Target, a nucleotidyltransferase domain-containing protein from Mucilaginibacter: MDAIVADNLEEIKLLMQKHGVVKASLFGSAAKDTMTAESDVDFLVNFDSGLSIAEYGDNYFELIYALENLLQREVEIIAEKTLSNPYLIESINNSKVSLL

Starting antibody Fv: VH: EVQLVESGAEVKKPGASVKVSCKASGYTFTRHNIHWVRQAPGQRLEWMGWIDPKYGFTKYSQKFQDRVTITRDTSASTAYMELSSLRSEDTAIYYCARLQKERKFGPRPRVVYFLDYWGQGTLVTVSS VL: QSALTQPASVSGSPGQSITISCTGTSSELLARNSVSWFQQHPGKAPKLMLYDVSSRPSGVSSRFSGSKSGNTASLTISGLQAEDEADYYCSSDIGNGGYVFGGGTKLTVL

Predicted starting complex, target first:
Amino acid sequence: MDAIVADNLEEIKLLMQKHGVVKASLFGSAAKDTMTAESDVDFLVNFDSGLSIAEYGDNYFELIYALENLLQREVEIIAEKTLSNPYLIESINNSKVSLL
Amino acid sequence: EVQLVESGAEVKKPGASVKVSCKASGYTFTRHNIHWVRQAPGQRLEWMGWIDPKYGFTKYSQKFQDRVTITRDTSASTAYMELSSLRSEDTAIYYCARLQKERKFGPRPRVVYFLDYWGQGTLVTVSS
Amino acid sequence: QSALTQPASVSGSPGQSITISCTGTSSELLARNSVSWFQQHPGKAPKLMLYDVSSRPSGVSSRFSGSKSGNTASLTISGLQAEDEADYYCSSDIGNGGYVFGGGTKLTVL
């Protein structure tokens, strides 16, 4: 797990929880410790199923914005429910690091 | 119009503390990190730290982490920098600056970060 | 603390072009990180002239341009004018959202 995430782990978890995330994992280059200066920080998340469509949208974008201010790096959030390719899901699951 | 207005000049004795304020206007205060940067006479700019005004998160330069505290008051749209145990070498102009980000679209989309607006600076003089 | 080197001074005549260099002391610093340039007149706050190597903020003259080759960034001022006389600083981001600044270059317009 790259230091950009490890050094900010408690703040990341706080932001995730404040925005309705019930499960979160780090994946991609930050999880594999292969980040370059151009790498994104990638999170796989599950939002509380009780969020309305409007709440989900607001929380999704506000979470990205808050994490980008904290990490000062481009952040991608992928909601697990939007993944449908089982090989992609398995690939992510093989590299991911649980955060929440 | 984006503005950052800092508090007035200060004269301090060695061992004292100073707290500089930075009042923001013309934008949503809680959406942009505020950085503090100082400049001693005839010297380069030196980064001290930043604050996320919404959540209160801070990061400090290793050089200053034992003596600097950055805070904010969201209801006043104001950030503060406090430097303790002042020494003569802390004589400098202290600036606040706003962090902006821009999404670059195209074949290589990315996010870029930069300090776009600066306060007018606060002279802090430490003399015995 | 400086990881960025600039010449102490440069000079030029009105109408000329001048270039100010900024080189990382580590060979990877500017190759891997963004570069900004600031203009500072005496007694004034720094003003952002360029960010992301070559992008100009709104209101900055197209006479100011930037480039980067490997670990060296350059600020070029074309059509030099008296008001361009100032100190110029390069900066680069470092980890944790921090910044480092060059030692500055004093531009004199003769």
């Amino acid at each position: 797990m790259d230091a950009i995430v490890a050094d900010n782990l408690e703040e990341i978890k706080l932001l995730m929880q404040k925005h309705g995330v019930v499960k979160a994992s780090l994946f991609g280059s930050a999880a594999k410790d292969t980040m370059t200066a151009e790498s994104d920080v990638d999170f796989l998340v599950n939002f509380d199923s009780g969020l309305s469509i409007a709440e989900y949208g607001d929380n999704y974008f506000e979470l990205i914005y808050a994490l980008e201010n904290l990490l000062q790096r481009e952040v991608e959030i992928i909601a697990e429910k939007t993944l449908s390719n089982p090989y992609l899901i398995e690939s992510i699951n093989n590299s991911k690091v649980s955060l929440l | 119009e984006v503005q950052l207005v800092e508090s007035g000049a200060e004269v301090k004795k060695p061992g004292a503390s100073v707290k500089v304020s930075c009042k923001a206007s013309g934008y949503t205060f809680t959406r942009h990190n505020i950085h503090w940067v100082r400049q001693a006479p005839g010297q380069r700019l030196e980064w001290m730290g930043w604050i996320d005004p919404k959540y209160g998160f801070t990061k400090y330069s290793q050089k200053f982490q034992d003596r600097v505290t950055i805070t904010r008051d969201t209801s006043a749209s104001t950030a503060y920098m406090e430097l303790s145990s002042l020494r003569s070498e802390d004589t400098a102009i202290y600036y606040c600056a706003r962090l902006q980000k821009e999404r670059k679209f195209g074949p290589r989309p990315r996010v870029v970060y930069f300090l776009d607006y600066w306060g007018q600076g606060t002279l802090v003089t430490v003399s015995s | 603390q400086s990881a960025l080197t600039q010449p102490a001074s440069v000079s030029g005549s009105p109408g000329q072009s001048i270039t100010i260099s900024c080189t990382g002391t580590s060979s990877e610093l500017l190759a891997r990180n963004s570069v900004s340039w600031f203009q500072q007149h005496p007694g004034k706050a720094p003003k952002l002239m360029l960010y992301d190597v070559s992008s100009r903020p709104s209101g900055v003259s197209s006479r100011f341009s930037g480039s980067k080759s490997g670990n060296t960034a350059s600020l070029t001022i074309s059509g030099l004018q008296a008001e361009d006389e100032a100190d110029y600083y390069c900066s680069s981001d470092i980890g944790n959202g921090g910044y480092v600044f060059g030692g500055g270059t004093k531009l004199t317009v003769l």

The site centred on helical residues of the target, from I4 to H19 and from E62 to L70, and on the adjoining loop from Q72 to E74. In the starting design, CDR-H2 laid aromatic side chains against L14, L15 and L70, CDR-H1 met E62, Y65 and N69, and CDR-H3 reached from Y65 to E74.

Antibody residues carry the prefix H: for the heavy chain or L: for the light chain and are numbered sequentially along each; target residues have no prefix. All structures and binding outcomes were computed predictions, not measurements.

## Step 1: H:R103S

H:R103S was predicted to impair binding greatly. In CDR-H3, the arginine had formed a salt bridge with E68, whereas the short, neutral serine made no lasting contact. H:K101 also lost its hydrogen bond to the Y65 backbone. A new salt bridge between H:K54 and E62 apparently could not compensate.

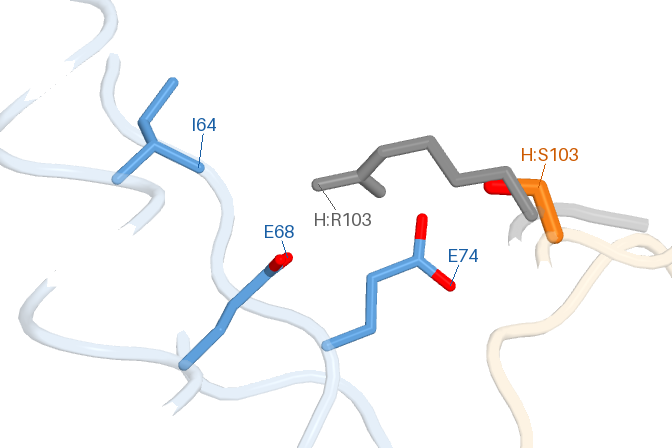
H:R103S near I64, E68 and E74, with the old side chain gray, the new one orange and target residues blue. Only one of the repeated predictions is pictured each time, with dashes for its possible hydrogen bonds; only those that persist from model to model count as bonds in the text.

## Step 2: H:L99I and H:K101I

Together, H:L99I and H:K101I gave a poorer predicted binder. Within CDR-H3, H:I99 lost the leucine's packing against Q72, while H:I101 gave up the lysine's salt bridge to E68 and its hydrogen bonds to N69 and the Y65 backbone. H:R31 also lost its hold on Y65 and N69. Despite new polar contacts elsewhere, the branched isoleucines seemed to fit badly, though their effects could not be separated.

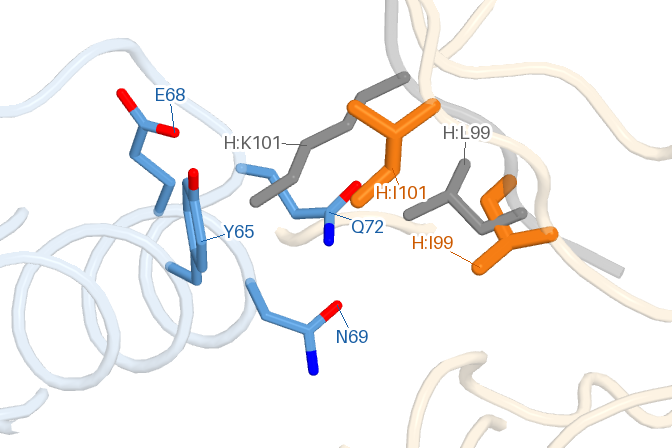
H:L99I and H:K101I with Y65, E68, N69 and Q72.

## Step 3: H:K59R and H:Y113R

The variant carrying H:K59R and H:Y113R was predicted to bind more weakly. H:R59 in CDR-H2 preserved the hydrogen bond to N8. H:R113 in CDR-H3 still lay against Q72 but lost the tyrosine's packing with R73 and its hydrogen bonds to the E68 and R73 backbones. The contacts pointed toward H:Y113R as the cause without proving it.

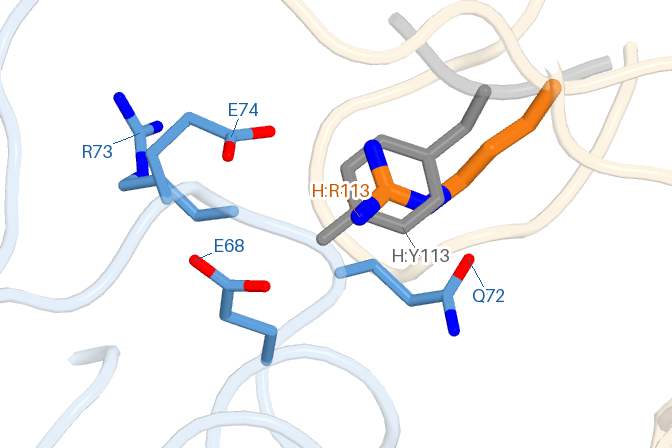
H:Y113R beside E68, Q72, R73 and E74.

## Step 4: H:Y113N

H:Y113N left predicted binding about the same, and the starting design remained the running best. Asparagine, like arginine, retained only the packing against Q72. This suggested that the tyrosine's hydrogen bonds brought little net benefit, and that their loss alone did not explain step 3.

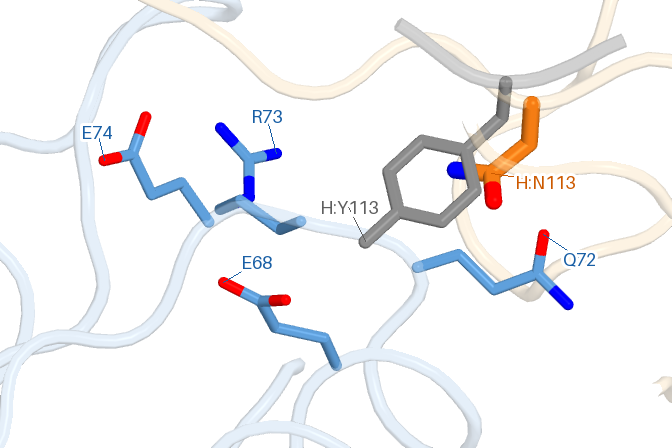
H:Y113N beside E68, Q72, R73 and E74.

## Step 5: H:L99Y

With H:L99Y, the antibody was predicted to bind worse. Tyrosine rested against Q72 as leucine had, and H:W50 joined it there, but H:Y113 lost its hydrogen bond to the E68 backbone. The larger ring may have crowded its neighbours, although the contacts gave no clear explanation.

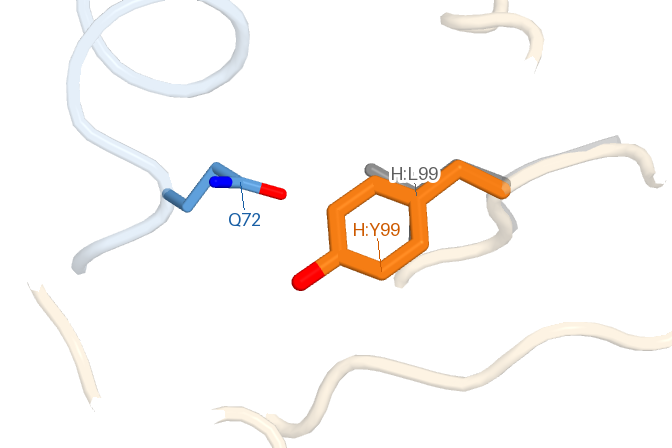
H:L99Y next to Q72.

## Step 6: H:V111A

H:V111A was predicted to impair binding. The CDR-H3 valine had packed against E74, which the smaller alanine only grazed. H:K101 also lost its contacts with Y65 and its hydrogen bond to N69, so the valine's bulk may have helped seat the whole loop.

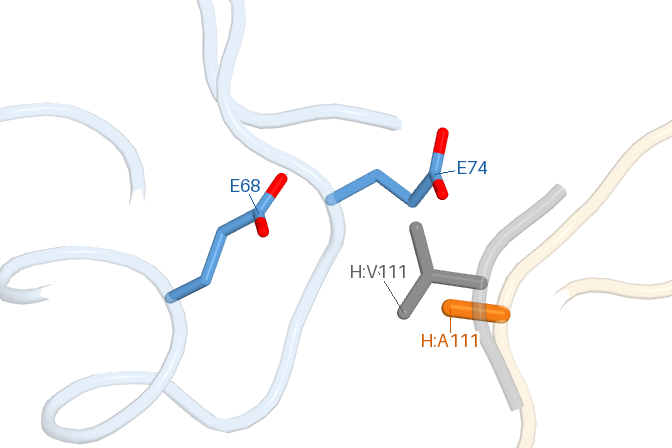
H:V111A with E68 and E74.

## Step 7: H:R31Y and H:K59Y

Combining H:R31Y with H:K59Y produced a far poorer predicted binder. H:R31 in CDR-H1 had paired with E62 and lain against Y65, while H:K59 had hydrogen-bonded to N8. The variant could not be placed reliably on the target, so its contacts were unknown. Removing positive charge opposite an acidic surface was one plausible cause.

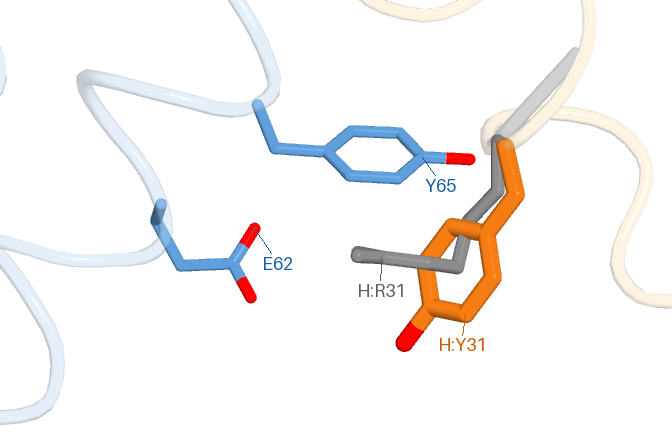
H:R31Y near E62 and Y65, with the variant superimposed on the earlier design's pose.

## Step 8: H:R31D and L:S34Y

Weaker binding was predicted for H:R31D with L:S34Y. Aspartate lost the arginine's contacts with E62 and Y65 and only brushed N69, and H:K101 slipped off Y65. Neither L:S34 nor L:Y34, in CDR-L1, engaged the target steadily, making the charge reversal near E62 the likelier cause.

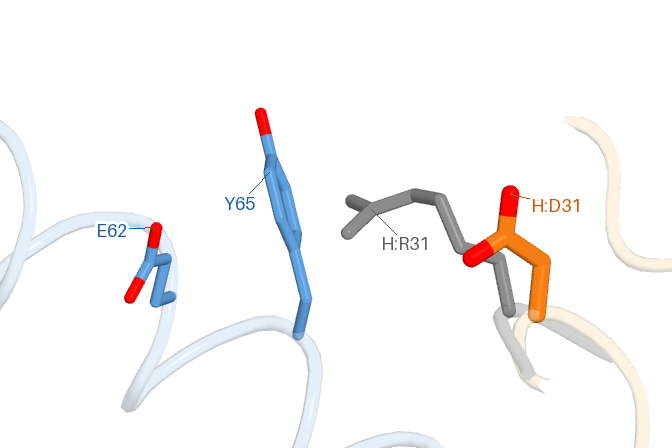
H:R31D near E62 and Y65.

## Step 9: H:Y113F

H:Y113F was predicted to improve binding, and the variant became the running best. Removing the hydroxyl ended the hydrogen bonds to the target backbone, but the ring kept its packing against Q72 and R73 and added E68. A buried hydroxyl must shed water, and here its bonds may not have repaid that cost, consistent with the tolerance of asparagine.

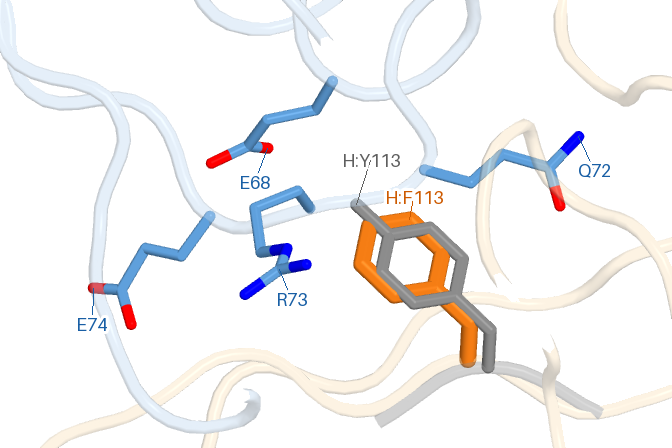
H:Y113F beside E68, Q72, R73 and E74.

## Step 10: H:L99E and L:D93N

With H:L99E and L:D93N added, the design was predicted to bind more tightly, and both were carried forward alongside H:Y113F. Glutamate replaced the leucine's packing against Q72 with a hydrogen bond. In CDR-L3, L:N93 also hydrogen-bonded to Q72, where aspartate had made no stable contact. A glutamine amide both donates and accepts hydrogen bonds, which probably suited these polar partners, but neither substitution could be credited alone.

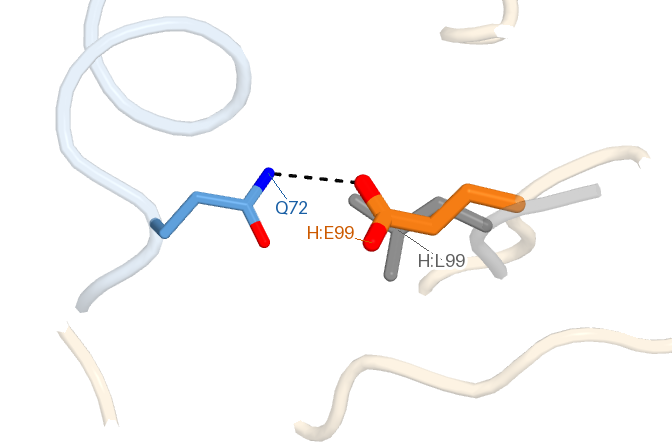
H:L99E next to Q72.

## Step 11: H:D52N and L:I94L

The variant with H:D52N and L:I94L was predicted to bind worse than the new running best. In CDR-H2, both aspartate and asparagine scarcely reached N69, and in CDR-L3 neither isoleucine nor leucine held a target contact. The contacts did not explain the decline.

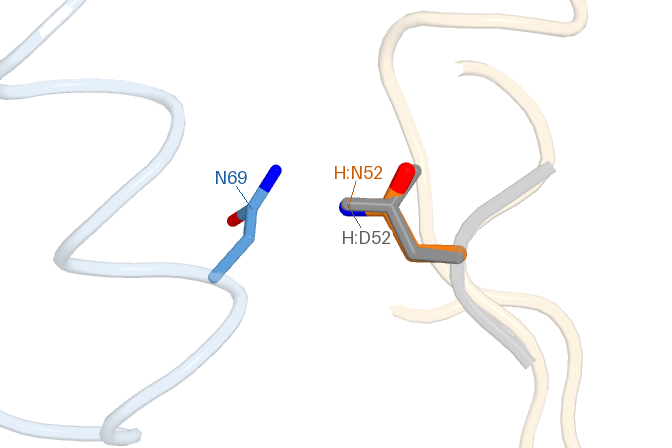
H:D52N near N69.

## Step 12: H:F113L and L:G95A

H:F113L with L:G95A was predicted to impair binding severely. Leucine kept the packing against Q72 but lost E68 and R73. In CDR-L3, alanine lost the glycine's faint contact with I4 and R73, and L:N93 no longer bonded to Q72. Either the missing ring or a less flexible light-chain loop could have been responsible.

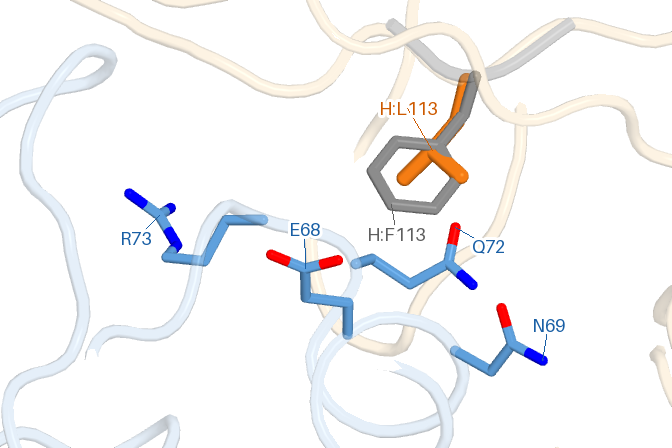
H:F113L with E68, N69, Q72 and R73.

## Step 13: H:K101L and H:F114Y

Predicted binding was essentially unchanged by H:K101L and H:F114Y, and neither was kept. Leucine lost the lysine's salt bridge and hydrogen bonds but packed against Y65 and E68. H:Y114, like the phenylalanine before it, made no persistent contact. Nonpolar packing may thus have stood in for the lysine's polar interactions, which the poorly engaged isoleucine of step 2 had not managed.

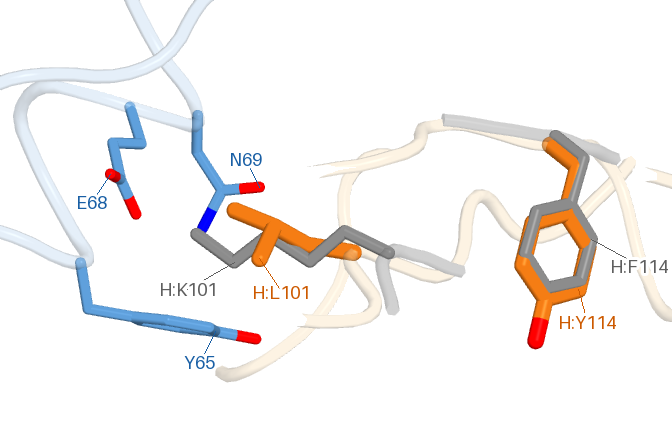
H:K101L and H:F114Y with Y65, E68 and N69.

## Step 14: H:Y55N and H:F57I

The pair H:Y55N and H:F57I made a much poorer predicted binder. In CDR-H2, the tyrosine had covered L15, K18, H19 and A66, a patch that asparagine hardly reached. Isoleucine kept the phenylalanine's contacts with E11 and L15 but lost L14 and L70, and H:F113 came away from E68 and R73. Broad rings appeared better able to span the helices.

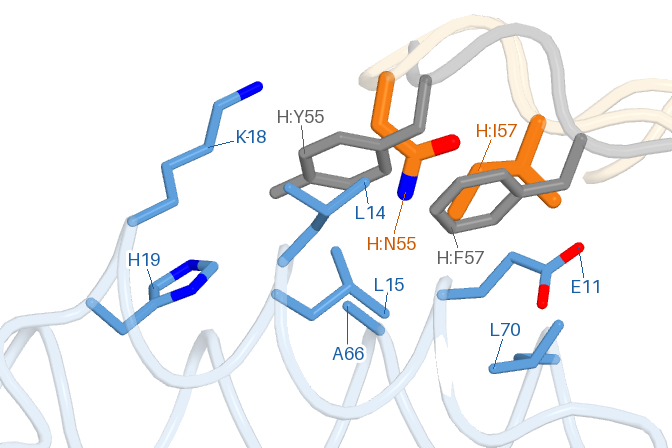
H:Y55N and H:F57I with E11, L14, L15, K18, H19, A66 and L70.

## Step 15: H:R110S

H:R110S made little difference to predicted binding and was not retained. This CDR-H3 arginine had only skimmed E74, while serine hydrogen-bonded to it through its own backbone. Unlike H:R103, the arginine had formed no salt bridge, which probably made it dispensable.

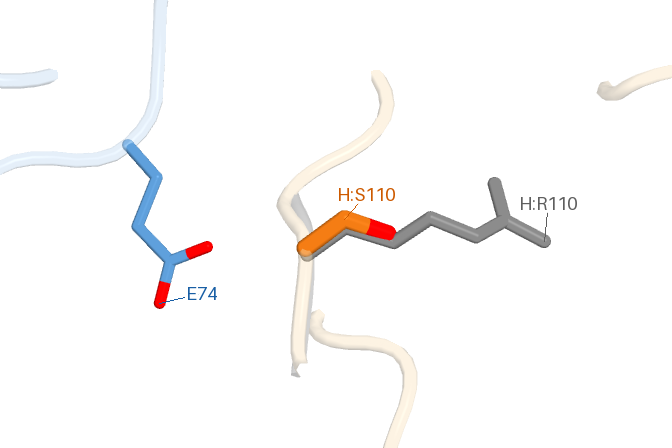
H:R110S next to E74.

## Step 16: H:E99A and H:K101L

With H:E99A and H:K101L, the antibody was predicted to bind about as well as the running best, which stayed in place. Q72 lost its hydrogen bonds to H:E99 and L:N93, and H:L101 packed only against Y65. New contacts of H:R108 with E38 and of H:V111 with R73 may have offset these losses. The polar network at Q72 therefore did not appear essential.

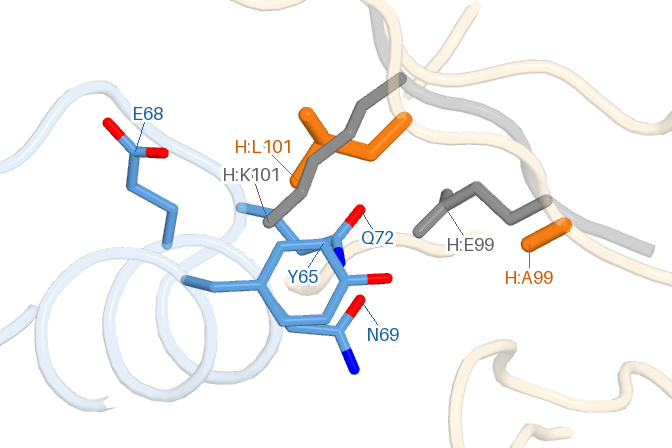
H:E99A and H:K101L with Y65, E68, N69 and Q72.

## Step 17: H:N33D and H:V111L

Far weaker binding was predicted for H:N33D with H:V111L. H:N33 in CDR-H1 had hydrogen-bonded to the N69 backbone, and H:V111 had rested against E74. No dependable model of the new complex emerged. Aspartate lacks the amide's hydrogen-bond donor and leucine needs more room than valine, so either might have disrupted the fit.

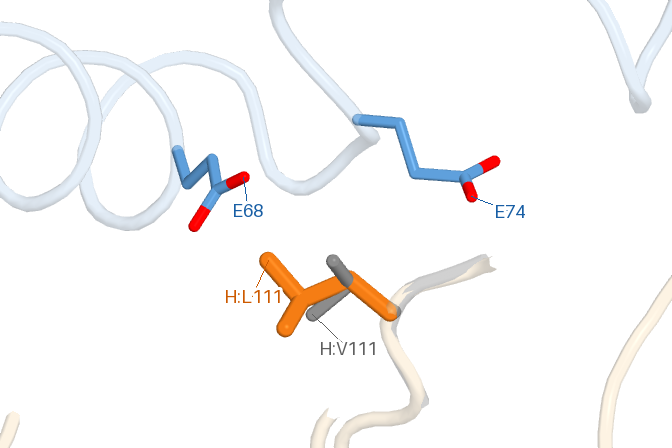
H:V111L near E68 and E74, with the variant superimposed on the earlier design's pose.

## Step 18: H:Y55L

H:Y55L alone was predicted to impair binding greatly. Tyrosine had lain across L15, K18, H19 and A66, but the leucine variant's placement was too uncertain to assign contacts. Hydrophobicity alone seemed insufficient here; as step 14 had hinted, the tyrosine's reach and flat shape probably mattered.

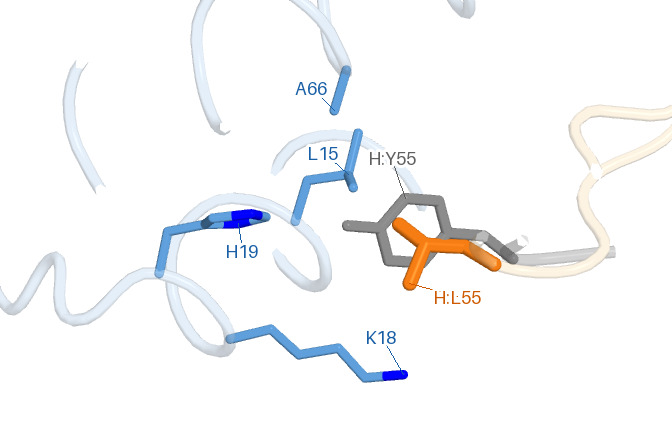
H:Y55L with L15, K18, H19 and A66.

## The resulting design

The overall best design carried H:Y113F, H:L99E and L:D93N, and was predicted to bind far better than the start, with a confidently modelled interface.

Its sequence: VH: EVQLVESGAEVKKPGASVKVSCKASGYTFTRHNIHWVRQAPGQRLEWMGWIDPKYGFTKYSQKFQDRVTITRDTSASTAYMELSSLRSEDTAIYYCAREQKERKFGPRPRVVFFLDYWGQGTLVTVSS VL: QSALTQPASVSGSPGQSITISCTGTSSELLARNSVSWFQQHPGKAPKLMLYDVSSRPSGVSSRFSGSKSGNTASLTISGLQAEDEADYYCSSNIGNGGYVFGGGTKLTVL

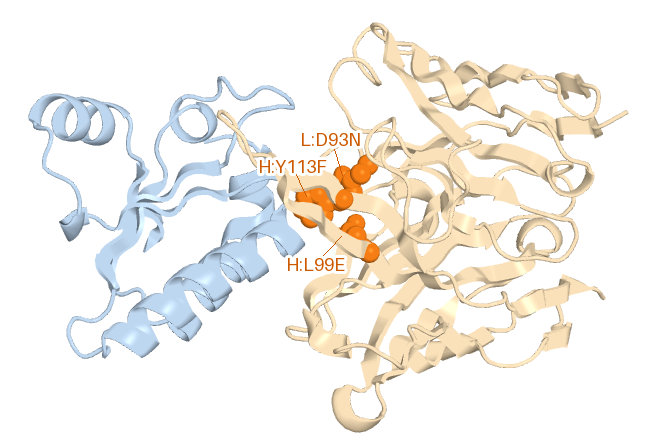
The whole final complex, with the target pale blue, the binder pale orange and side chains that differ from the start as orange spheres.

Against this target, the predictions favored aromatic cover over the helices, especially H:Y55, with H:F57 and the unvaried H:W50 alongside. They also favored positive charges that paired directly with glutamates: H:R103 with E68 and probably H:R31 with E62. H:K101 appeared replaceable by leucine, which still packed against Y65.

At the target loop, the preferred arrangement was a nonpolar ring, H:F113, against E68, Q72 and R73, a compact H:V111 against E74, and the hydrogen-bonding pair H:E99 and L:N93 around Q72. The predictions argued against shrinking the CDR-H2 rings or H:V111, removing the salt-bridging arginines, or placing tyrosine at heavy-chain position 99. Less certainly, since the evidence came from paired substitutions, they also disfavored aspartate in place of H:R31 or H:N33.